# Shaping a minibinder against TrmO

The starting design is a helical minibinder of 81 residues. It rests its first and third helices against a patch of strands and loops on its target, the bacterial tRNA (N6-threonylcarbamoyladenosine(37)-N6)-methyltransferase TrmO.

Target sequence: MDKELCIIGYVESSLTSKDEAPKMEDENAPQAMVRIDPVYRAAMQNLAPGDDVILLTWLHEANRSYLQVHPRGDVHREKRGVFSTRSPDRPNPIGIHRVTLLAVDNGEEPSILVDGIEALNGTPVLDIKPVARTYRSDEEL

Starting design: SDDDANDDNGTSPAAVARRKRHAALVNRLYVQAKRAKTIAELRAVLAKVQDAYRKIKSKKTRKTLMHIINLVQRKLRVALQ

The predicted pose of the binder on its target:
Amino acid sequence: MDKELCIIGYVESSLTSKDEAPKMEDENAPQAMVRIDPVYRAAMQNLAPGDDVILLTWLHEANRSYLQVHPRGDVHREKRGVFSTRSPDRPNPIGIHRVTLLAVDNGEEPSILVDGIEALNGTPVLDIKPVARTYRSDEEL
Amino acid sequence: SDDDANDDNGTSPAAVARRKRHAALVNRLYVQAKRAKTIAELRAVLAKVQDAYRKIKSKKTRKTLMHIINLVQRKLRVALQ
Repeated sequence: MDKELCIIGYVESSLTSKDEAPKMEDENAPQAMVRIDPVYRAAMQNLAPGDDVILLTWLHEANRSYLQVHPRGDVHREKRGVFSTRSPDRPNPIGIHRVTLLAVDNGEEPSILVDGIEALNGTPVLDIKPVARTYRSDEEL
Repeated sequence: SDDDANDDNGTSPAAVARRKRHAALVNRLYVQAKRAKTIAELRAVLAKVQDAYRKIKSKKTRKTLMHIINLVQRKLRVALQ
């Protein structure tokens, strides 16, 4: 069995360098498109505008050798092990982005439009998972 | 008119219904913009998205419509080369 991750698509964004990216979730990230490889079109069935999903990205420009980082790059703060941080500079630089789908095109060139993502243009996308949730009564018991 | 209201944060049945209608419209316009190839198709979809932008007061919907306008305008610039 092959253990290699499959890239399912790519982010298309106005963000083209790290200096343009919003820092952390308290800044406005721009709307972006995610272009999906047509091989995975069937997996997009039932995605709809208004859905909240988690995008998993590969932060391909990250430094994979770091095991400790200063939080938010602030050298005045004590270093922490990367697994206690959200730093992209880590052994497997997987980005986690909770987004709302604004539009879905499941045609010959499938894509989604999302409400905001801080990933740079060209960032590979690994997976899309629903945020568990618009259903209430049974789960709240 | 229903499109005159900014219902981004409203919870009434009318506000929810309006947001759903706006989401459906946005999705149709996005798909048309994505699939348009000729100058004529691009100009037609641009007119539709600009008209929706003028009529809809929702800040969230207007932000998305502006993204679609920019998409179509970029495609037009390429097609006119």

On binder helix 1, N27 hydrogen bonds to the backbone of target V104, Y30 lies across the target's strands, and V31 and R35 meet target D105. Binder K34 reaches target M33 and the backbone of E109. From helix 3, K63, T64 and H67 gather around target Q31. Both chains have an R35, so its owner is always named.

Every structure and every shift in binding described here is a computed prediction, unchecked by experiment.

## Trial 1

Q: Binder A23, on helix 1, only grazes target P49. What does A23→Q do?

A: The variant is a better predicted binder and becomes the current lead. Q23 brushes target P49 and G50. Its longer side chain may cover this loop a little more fully, though such light contacts explain little.

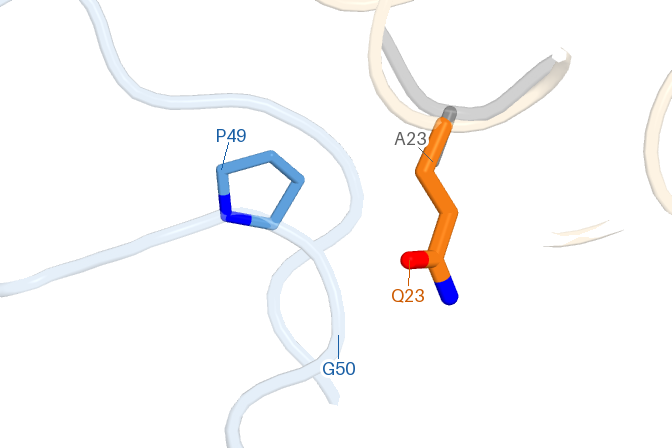
A23→Q near target P49 and G50, with the old side chain gray, the new one orange and target residues blue. Throughout, dashed lines are the polar contacts of just the one model drawn; the text goes by what most predictions agree on, which may be fewer bonds.

## Trial 2

Q: K37, in a binder loop, makes glancing contact with target E109. How does K37→Q fare?

A: It gives a poorer predicted binder than the current lead, so K37 stays. Q37 has no lasting contact with the target. The lysine's positive charge probably offers some attraction to the acidic loop, even without a close pairing.

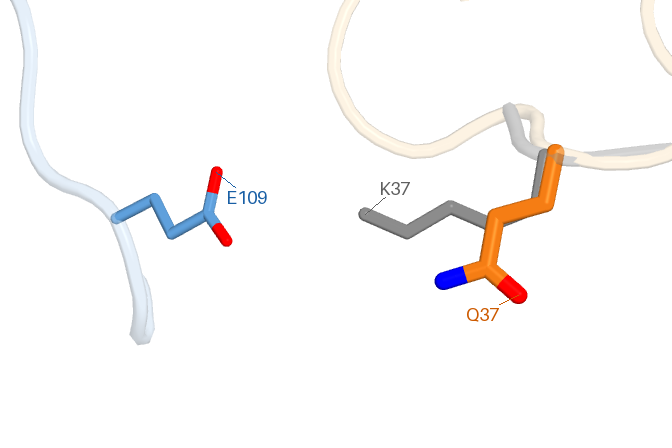
K37→Q beside target E109.

## Trial 3

Q: Binder V31, on helix 1, rests against target D105. What follows from V31→N?

A: The result is a far poorer predicted binder and is dropped. It cannot be placed reliably on the target, so its contacts are unknown. Asparagine is more polar than valine and a weak helix former, which may unsettle this closely fitted stretch.

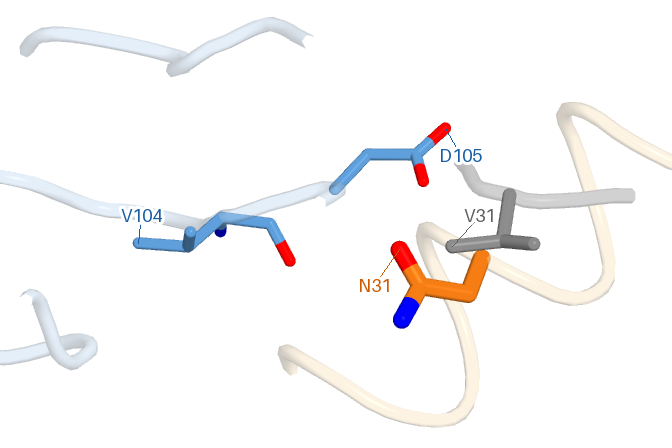
V31→N with target V104 and D105.

## Trial 4

Q: Binder N27, on helix 1, sits against target P49 and A103 and hydrogen bonds to the V104 backbone. What happens with N27→W?

A: This is a far poorer predicted binder, and N27 is kept. No dependable bound arrangement emerges. Tryptophan is probably too bulky for the space and unable to reproduce the small amide's backbone bond.

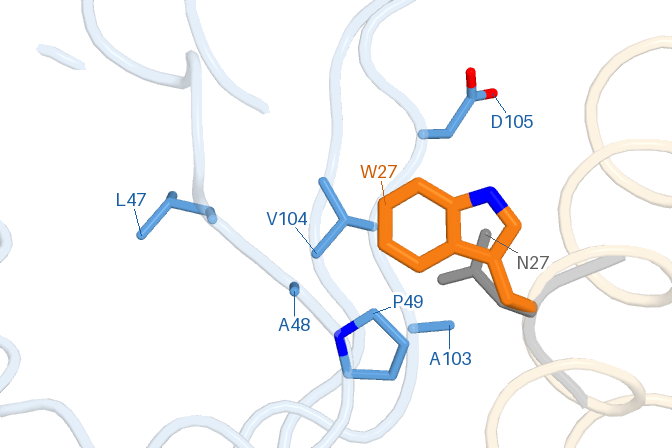
N27→W, laid onto the earlier design's pose, among target P49, A103 and V104.

## Trial 5

Q: Binder Y30, on helix 1, covers target M33, A103, D105 and L113, and hydrogen bonds to S111. What is the effect of Y30→F, which removes the hydroxyl?

A: The design is a better predicted binder, and F30 joins Q23 in the current lead. The ring keeps the same neighbours without the bond to target S111. Binder K34 also regains its starting hydrogen bond to the target E109 backbone. Ring contact with this largely nonpolar patch appears to matter more than the hydroxyl.

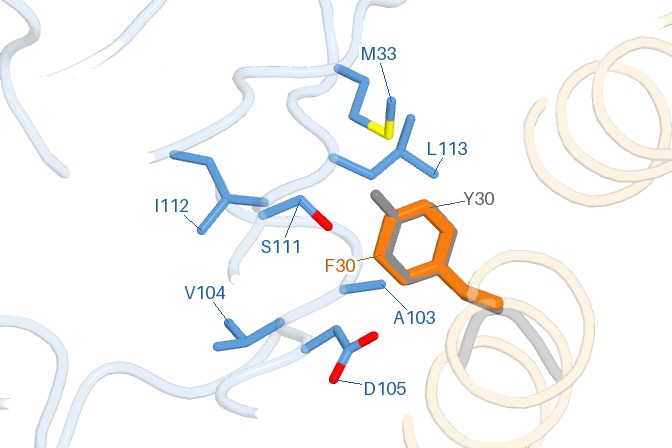
Y30→F over target M33, A103, D105, S111 and L113.

## Trial 6

Q: Binder V26, on helix 1, just reaches target L102. How does V26→W compare with the current lead?

A: It is a far poorer predicted binder, so V26 remains. Yet W26 lies against target L102 and hydrogen bonds to its backbone, while binder K34 gains a salt bridge to target E109. These contacts do not explain the loss, although fitting in the large ring may strain the interface.

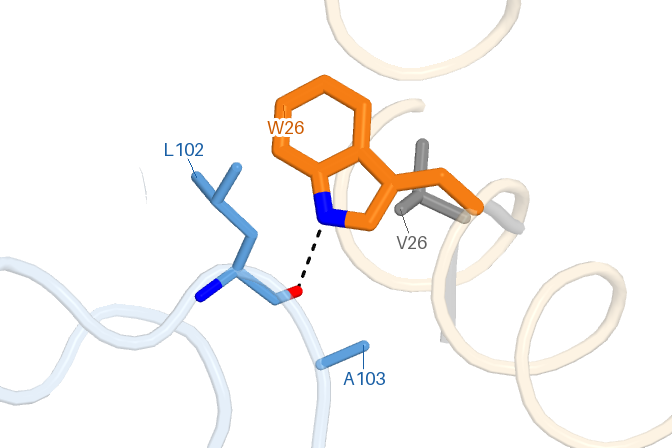
V26→W next to target L102 and A103.

## Trial 7

Q: Binder F30 lies over target M33, A103, D105 and L113. What does F30→S do?

A: Serine makes a far poorer predicted binder and is not kept. The variant finds no trustworthy placement. A small polar side chain presumably leaves bare the nonpolar surface that the ring covers.

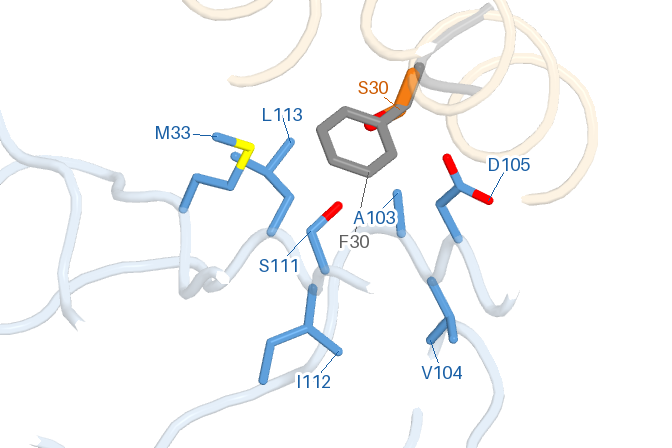
F30→S, superimposed on the earlier design's pose, with target M33, A103, D105 and L113.

## Trial 8

Q: Binder H67, on helix 3, leans on target Q31 and L113. What comes of H67→Y?

A: The variant is a better predicted binder, so the current lead now carries A23→Q/Y30→F/H67→Y. Y67 meets the same target residues, and its larger ring probably covers them more fully. Binder K34 now lies close to target R35, a pairing of like charges that the design appears to tolerate.

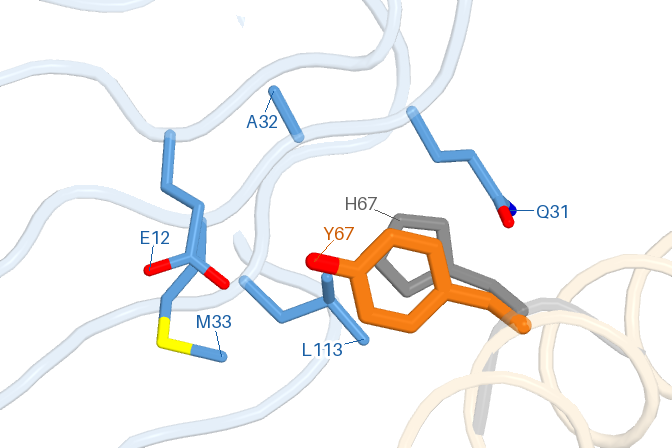
H67→Y with target Q31, M33 and L113.

## Trial 9

Q: In the current lead, binder F30 contacts target M33, A103 and L113. How does F30→K turn out?

A: It yields a far poorer predicted binder with no reliable position on the target, and F30 stays. Lysine has length but lacks a flat ring, and burying its charge against these nonpolar residues is likely to be costly.

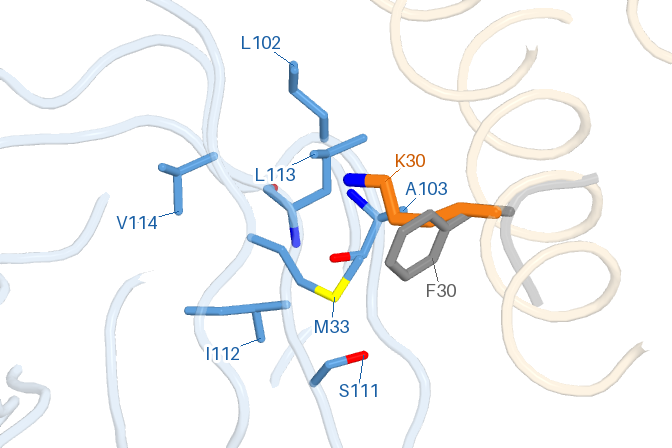
F30→K, laid onto the earlier design's pose, facing target M33, A103 and L113.

## Trial 10

Q: Binder R35, on helix 1, forms a salt bridge with target D105. What happens with R35→L?

A: Predicted binding is about the same, and the current lead stands. L35 rests on target E108, binder K37 gains a salt bridge to target E109, and binder K34 is no longer close to target R35. These shifts may offset the lost bridge.

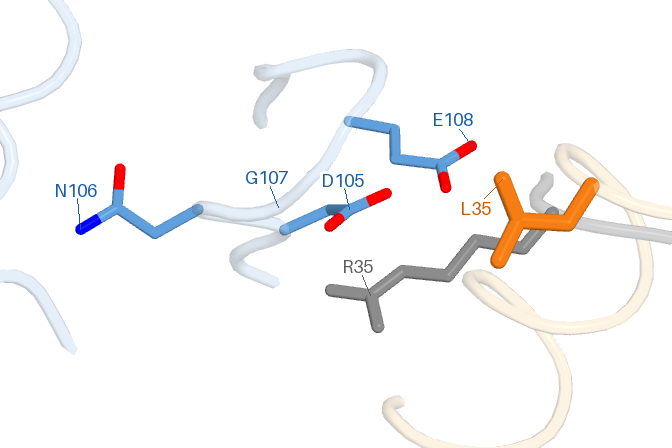
R35→L beside target D105, G107 and E108.

## Trial 11

Q: Binder Y67 sits against target Q31 and L113. What is the effect of Y67→L?

A: The design is a poorer predicted binder, so Y67 is retained. L67 touches the same residues, and binder F30 adds contact with target S111. Binder K34 loses its links to target D105 and S111 while gaining a salt bridge to E109. Leucine may cover this surface less well than a broad ring, and the rearrangement on helix 1 may also contribute.

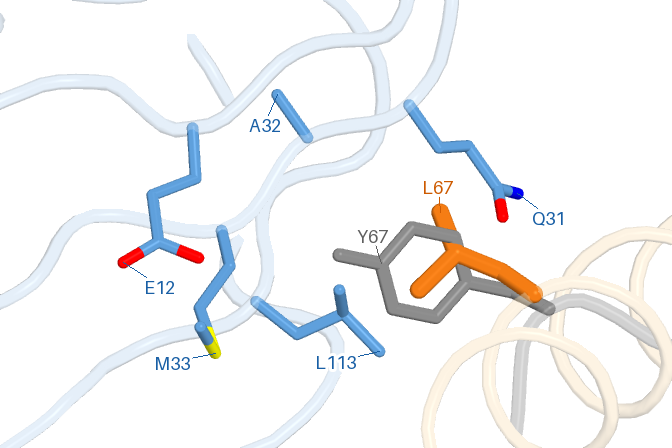
Y67→L near target Q31 and L113.

## Trial 12

Q: Binder R35 pairs with target D105 in the current lead. How does R35→M fare?

A: It is a comparable predicted binder and is not carried forward. The methionine lies against target E109, which also gains a salt bridge from binder K37, and binder K34 again parts from target R35. As with leucine, the arginine's salt bridge looks replaceable.

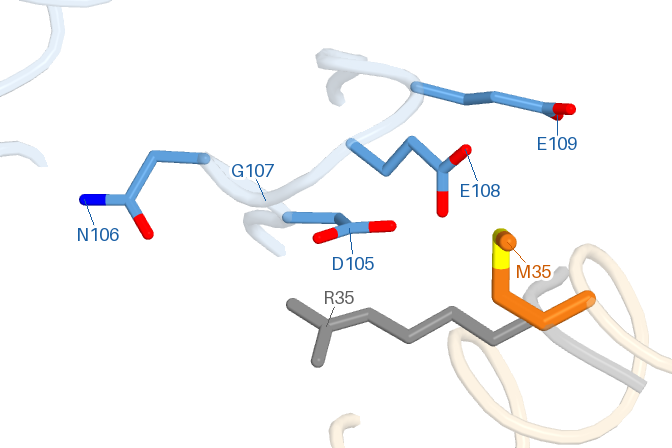
R35→M with target D105, E108 and E109.

## Trial 13

Q: Binder F30 covers target M33, A103 and L113. What does the reversal F30→Y do, now that the binder has Y67?

A: The two are about equal as predicted binders, and F30 stays. Y30 restores the hydrogen bond to target S111 and contact with D105. Phenylalanine's advantage in trial 5 thus seems to depend on the surrounding design, with the aromatic ring as the consistent need.

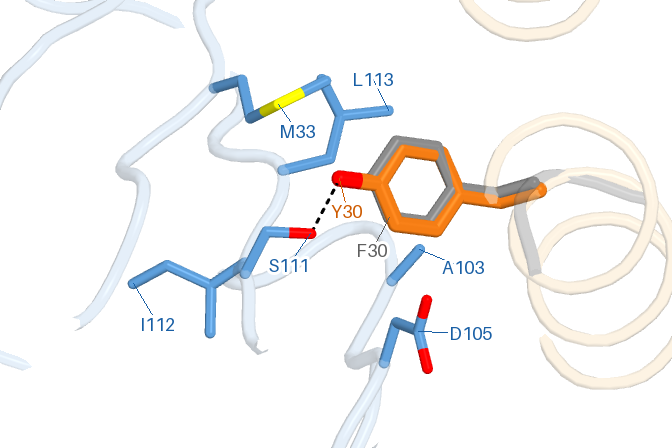
F30→Y among target M33, A103, D105, S111 and L113.

## Trial 14

Q: Binder R74, on helix 3, skims target E12. What follows from R74→T?

A: Predicted binding hardly moves, and the current lead is unchanged. T74 makes no persistent target contact, which suggests that this peripheral pair of opposite charges contributes little.

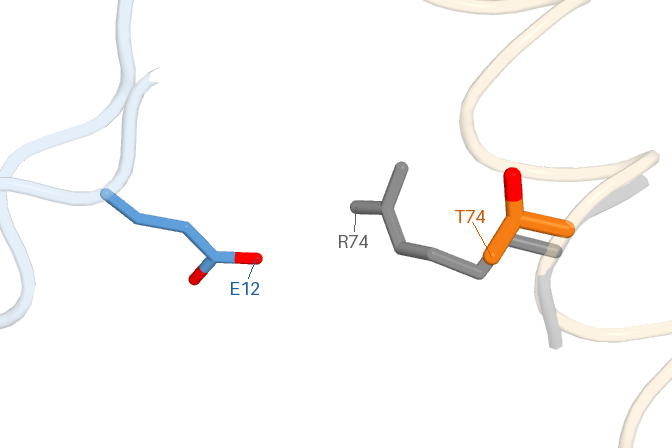
R74→T near target E12.

## Trial 15

Q: Binder N27 fits against target P49 and A103 while bonding to the V104 backbone. What comes of N27→K?

A: The variant is a far poorer predicted binder and is set aside. K27 only brushes target V104 and N106. Binder R35 loses its salt bridge to target D105, and binder T64 its hydrogen bond to target Q31. Binder F30 and Y67 pick up target S111 and A32, respectively. With both helices affected, the asparagine seems to help seat the whole binder.

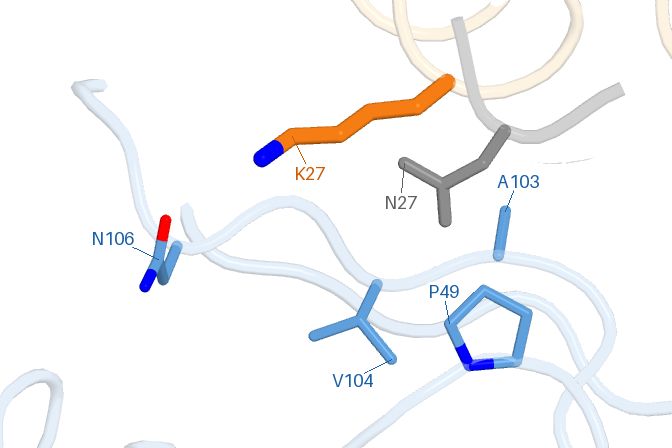
N27→K with target P49, A103, V104 and N106.

## Trial 16

Q: Binder Q23 now rests against target P49. How does Q23→L compare?

A: Leucine gives a similar predicted binder, so Q23 remains. L23 contacts target P49 and also L102. Since polar and nonpolar side chains do equally well, reaching farther than alanine may be what counts here.

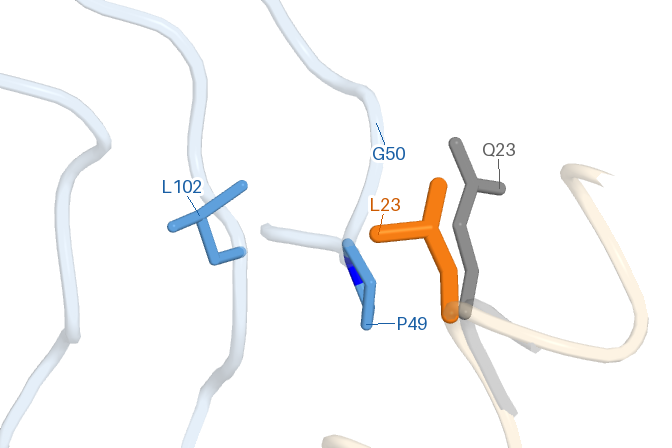
Q23→L beside target P49, G50 and L102.

## Trial 17

Q: Binder L71, on helix 3, has only faint contact with target M33. What does L71→F do?

A: The design is neither a better nor a poorer predicted binder, and L71 is kept. F71 settles against target M33, but that residue is already met by binder F30 and K34, so further cover may add little.

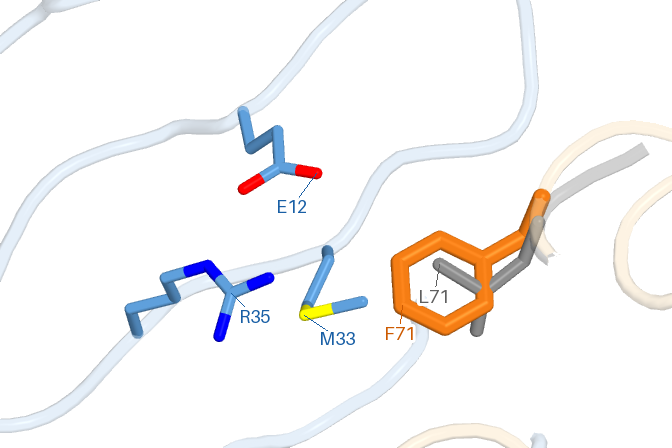
L71→F with target E12, M33 and R35.

## Trial 18

Q: Binder Y67 lies on target Q31 and L113. What happens with Y67→W?

A: Predicted binding stays roughly level, and the current lead keeps Y67. W67 holds both contacts and extends to target M33. Given that histidine and leucine do less well than tyrosine, this site appears to prefer a large aromatic side chain.

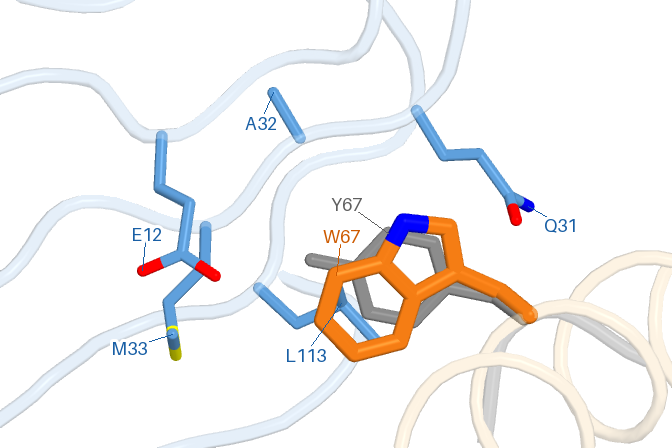
Y67→W against target Q31, M33 and L113.

## Trial 19

Q: Binder K34, on helix 1, touches target M33, forms a salt bridge with D105, and hydrogen bonds to S111 and the E109 backbone. It also sits near the positive target R35. What is the effect of K34→Q?

A: The result is a comparable predicted binder, and K34 stays. Q34 keeps the contact with target M33 and the bond to S111. Relief from charge repulsion may balance the loss of the salt bridge and backbone bond.

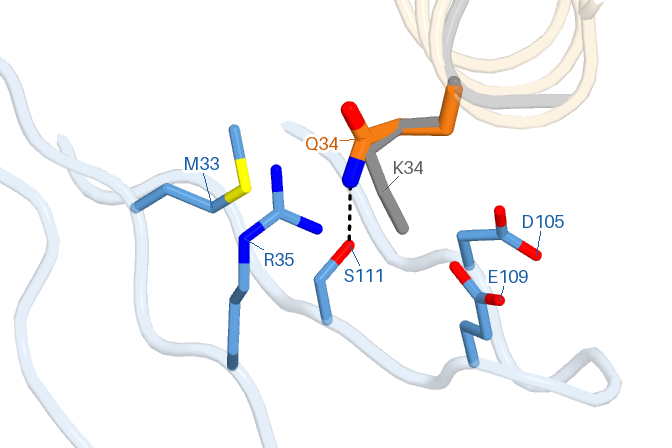
K34→Q among target M33, R35, D105, E109 and S111.

## The final design

The best design overall carries A23→Q/Y30→F/H67→Y. It is a far better predicted binder than the starting design, and its interface is modelled with confidence.

Final sequence: SDDDANDDNGTSPAAVARRKRHQALVNRLFVQAKRAKTIAELRAVLAKVQDAYRKIKSKKTRKTLMYIINLVQRKLRVALQ

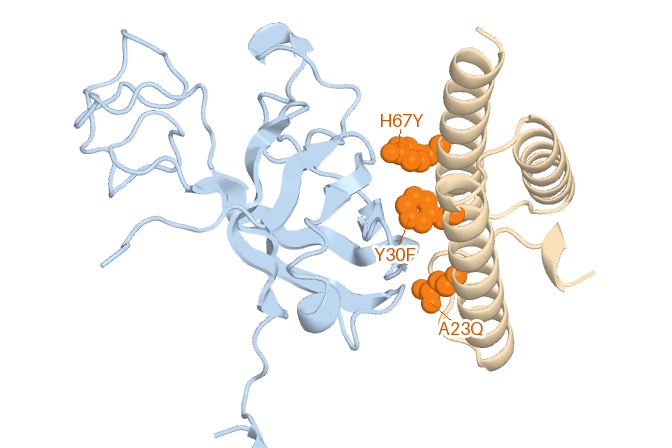
The whole final complex, with the target pale blue, the binder pale orange and the side chains that differ from the start as orange spheres.

## What this target wants

The predictions favor an interface built on binder positions 27, 30 and 31 of helix 1. Position 30 needs an aromatic ring over target M33, A103 and L113, with phenylalanine matching or beating tyrosine. Position 27 does best with asparagine, whose compact amide bonds to the target V104 backbone. At position 31, valine suits the contact with target D105 far better than asparagine, the only alternative tried.

On helix 3, the predictions favor tyrosine or tryptophan at binder position 67, against target Q31 and L113. Toward the edges, they favor glutamine or leucine at binder position 23, beside target P49, and lysine at 37, near target E109. Binder positions 34, 35, 71 and 74 tolerate the changes tried, while K63 and T64 contact the target but remain untested.

The changes to avoid in the binder are a small polar or charged residue at 30, a long or bulky one at 27, asparagine at 31 and tryptophan at 26. Added contacts alone do not reliably make a better predicted binder.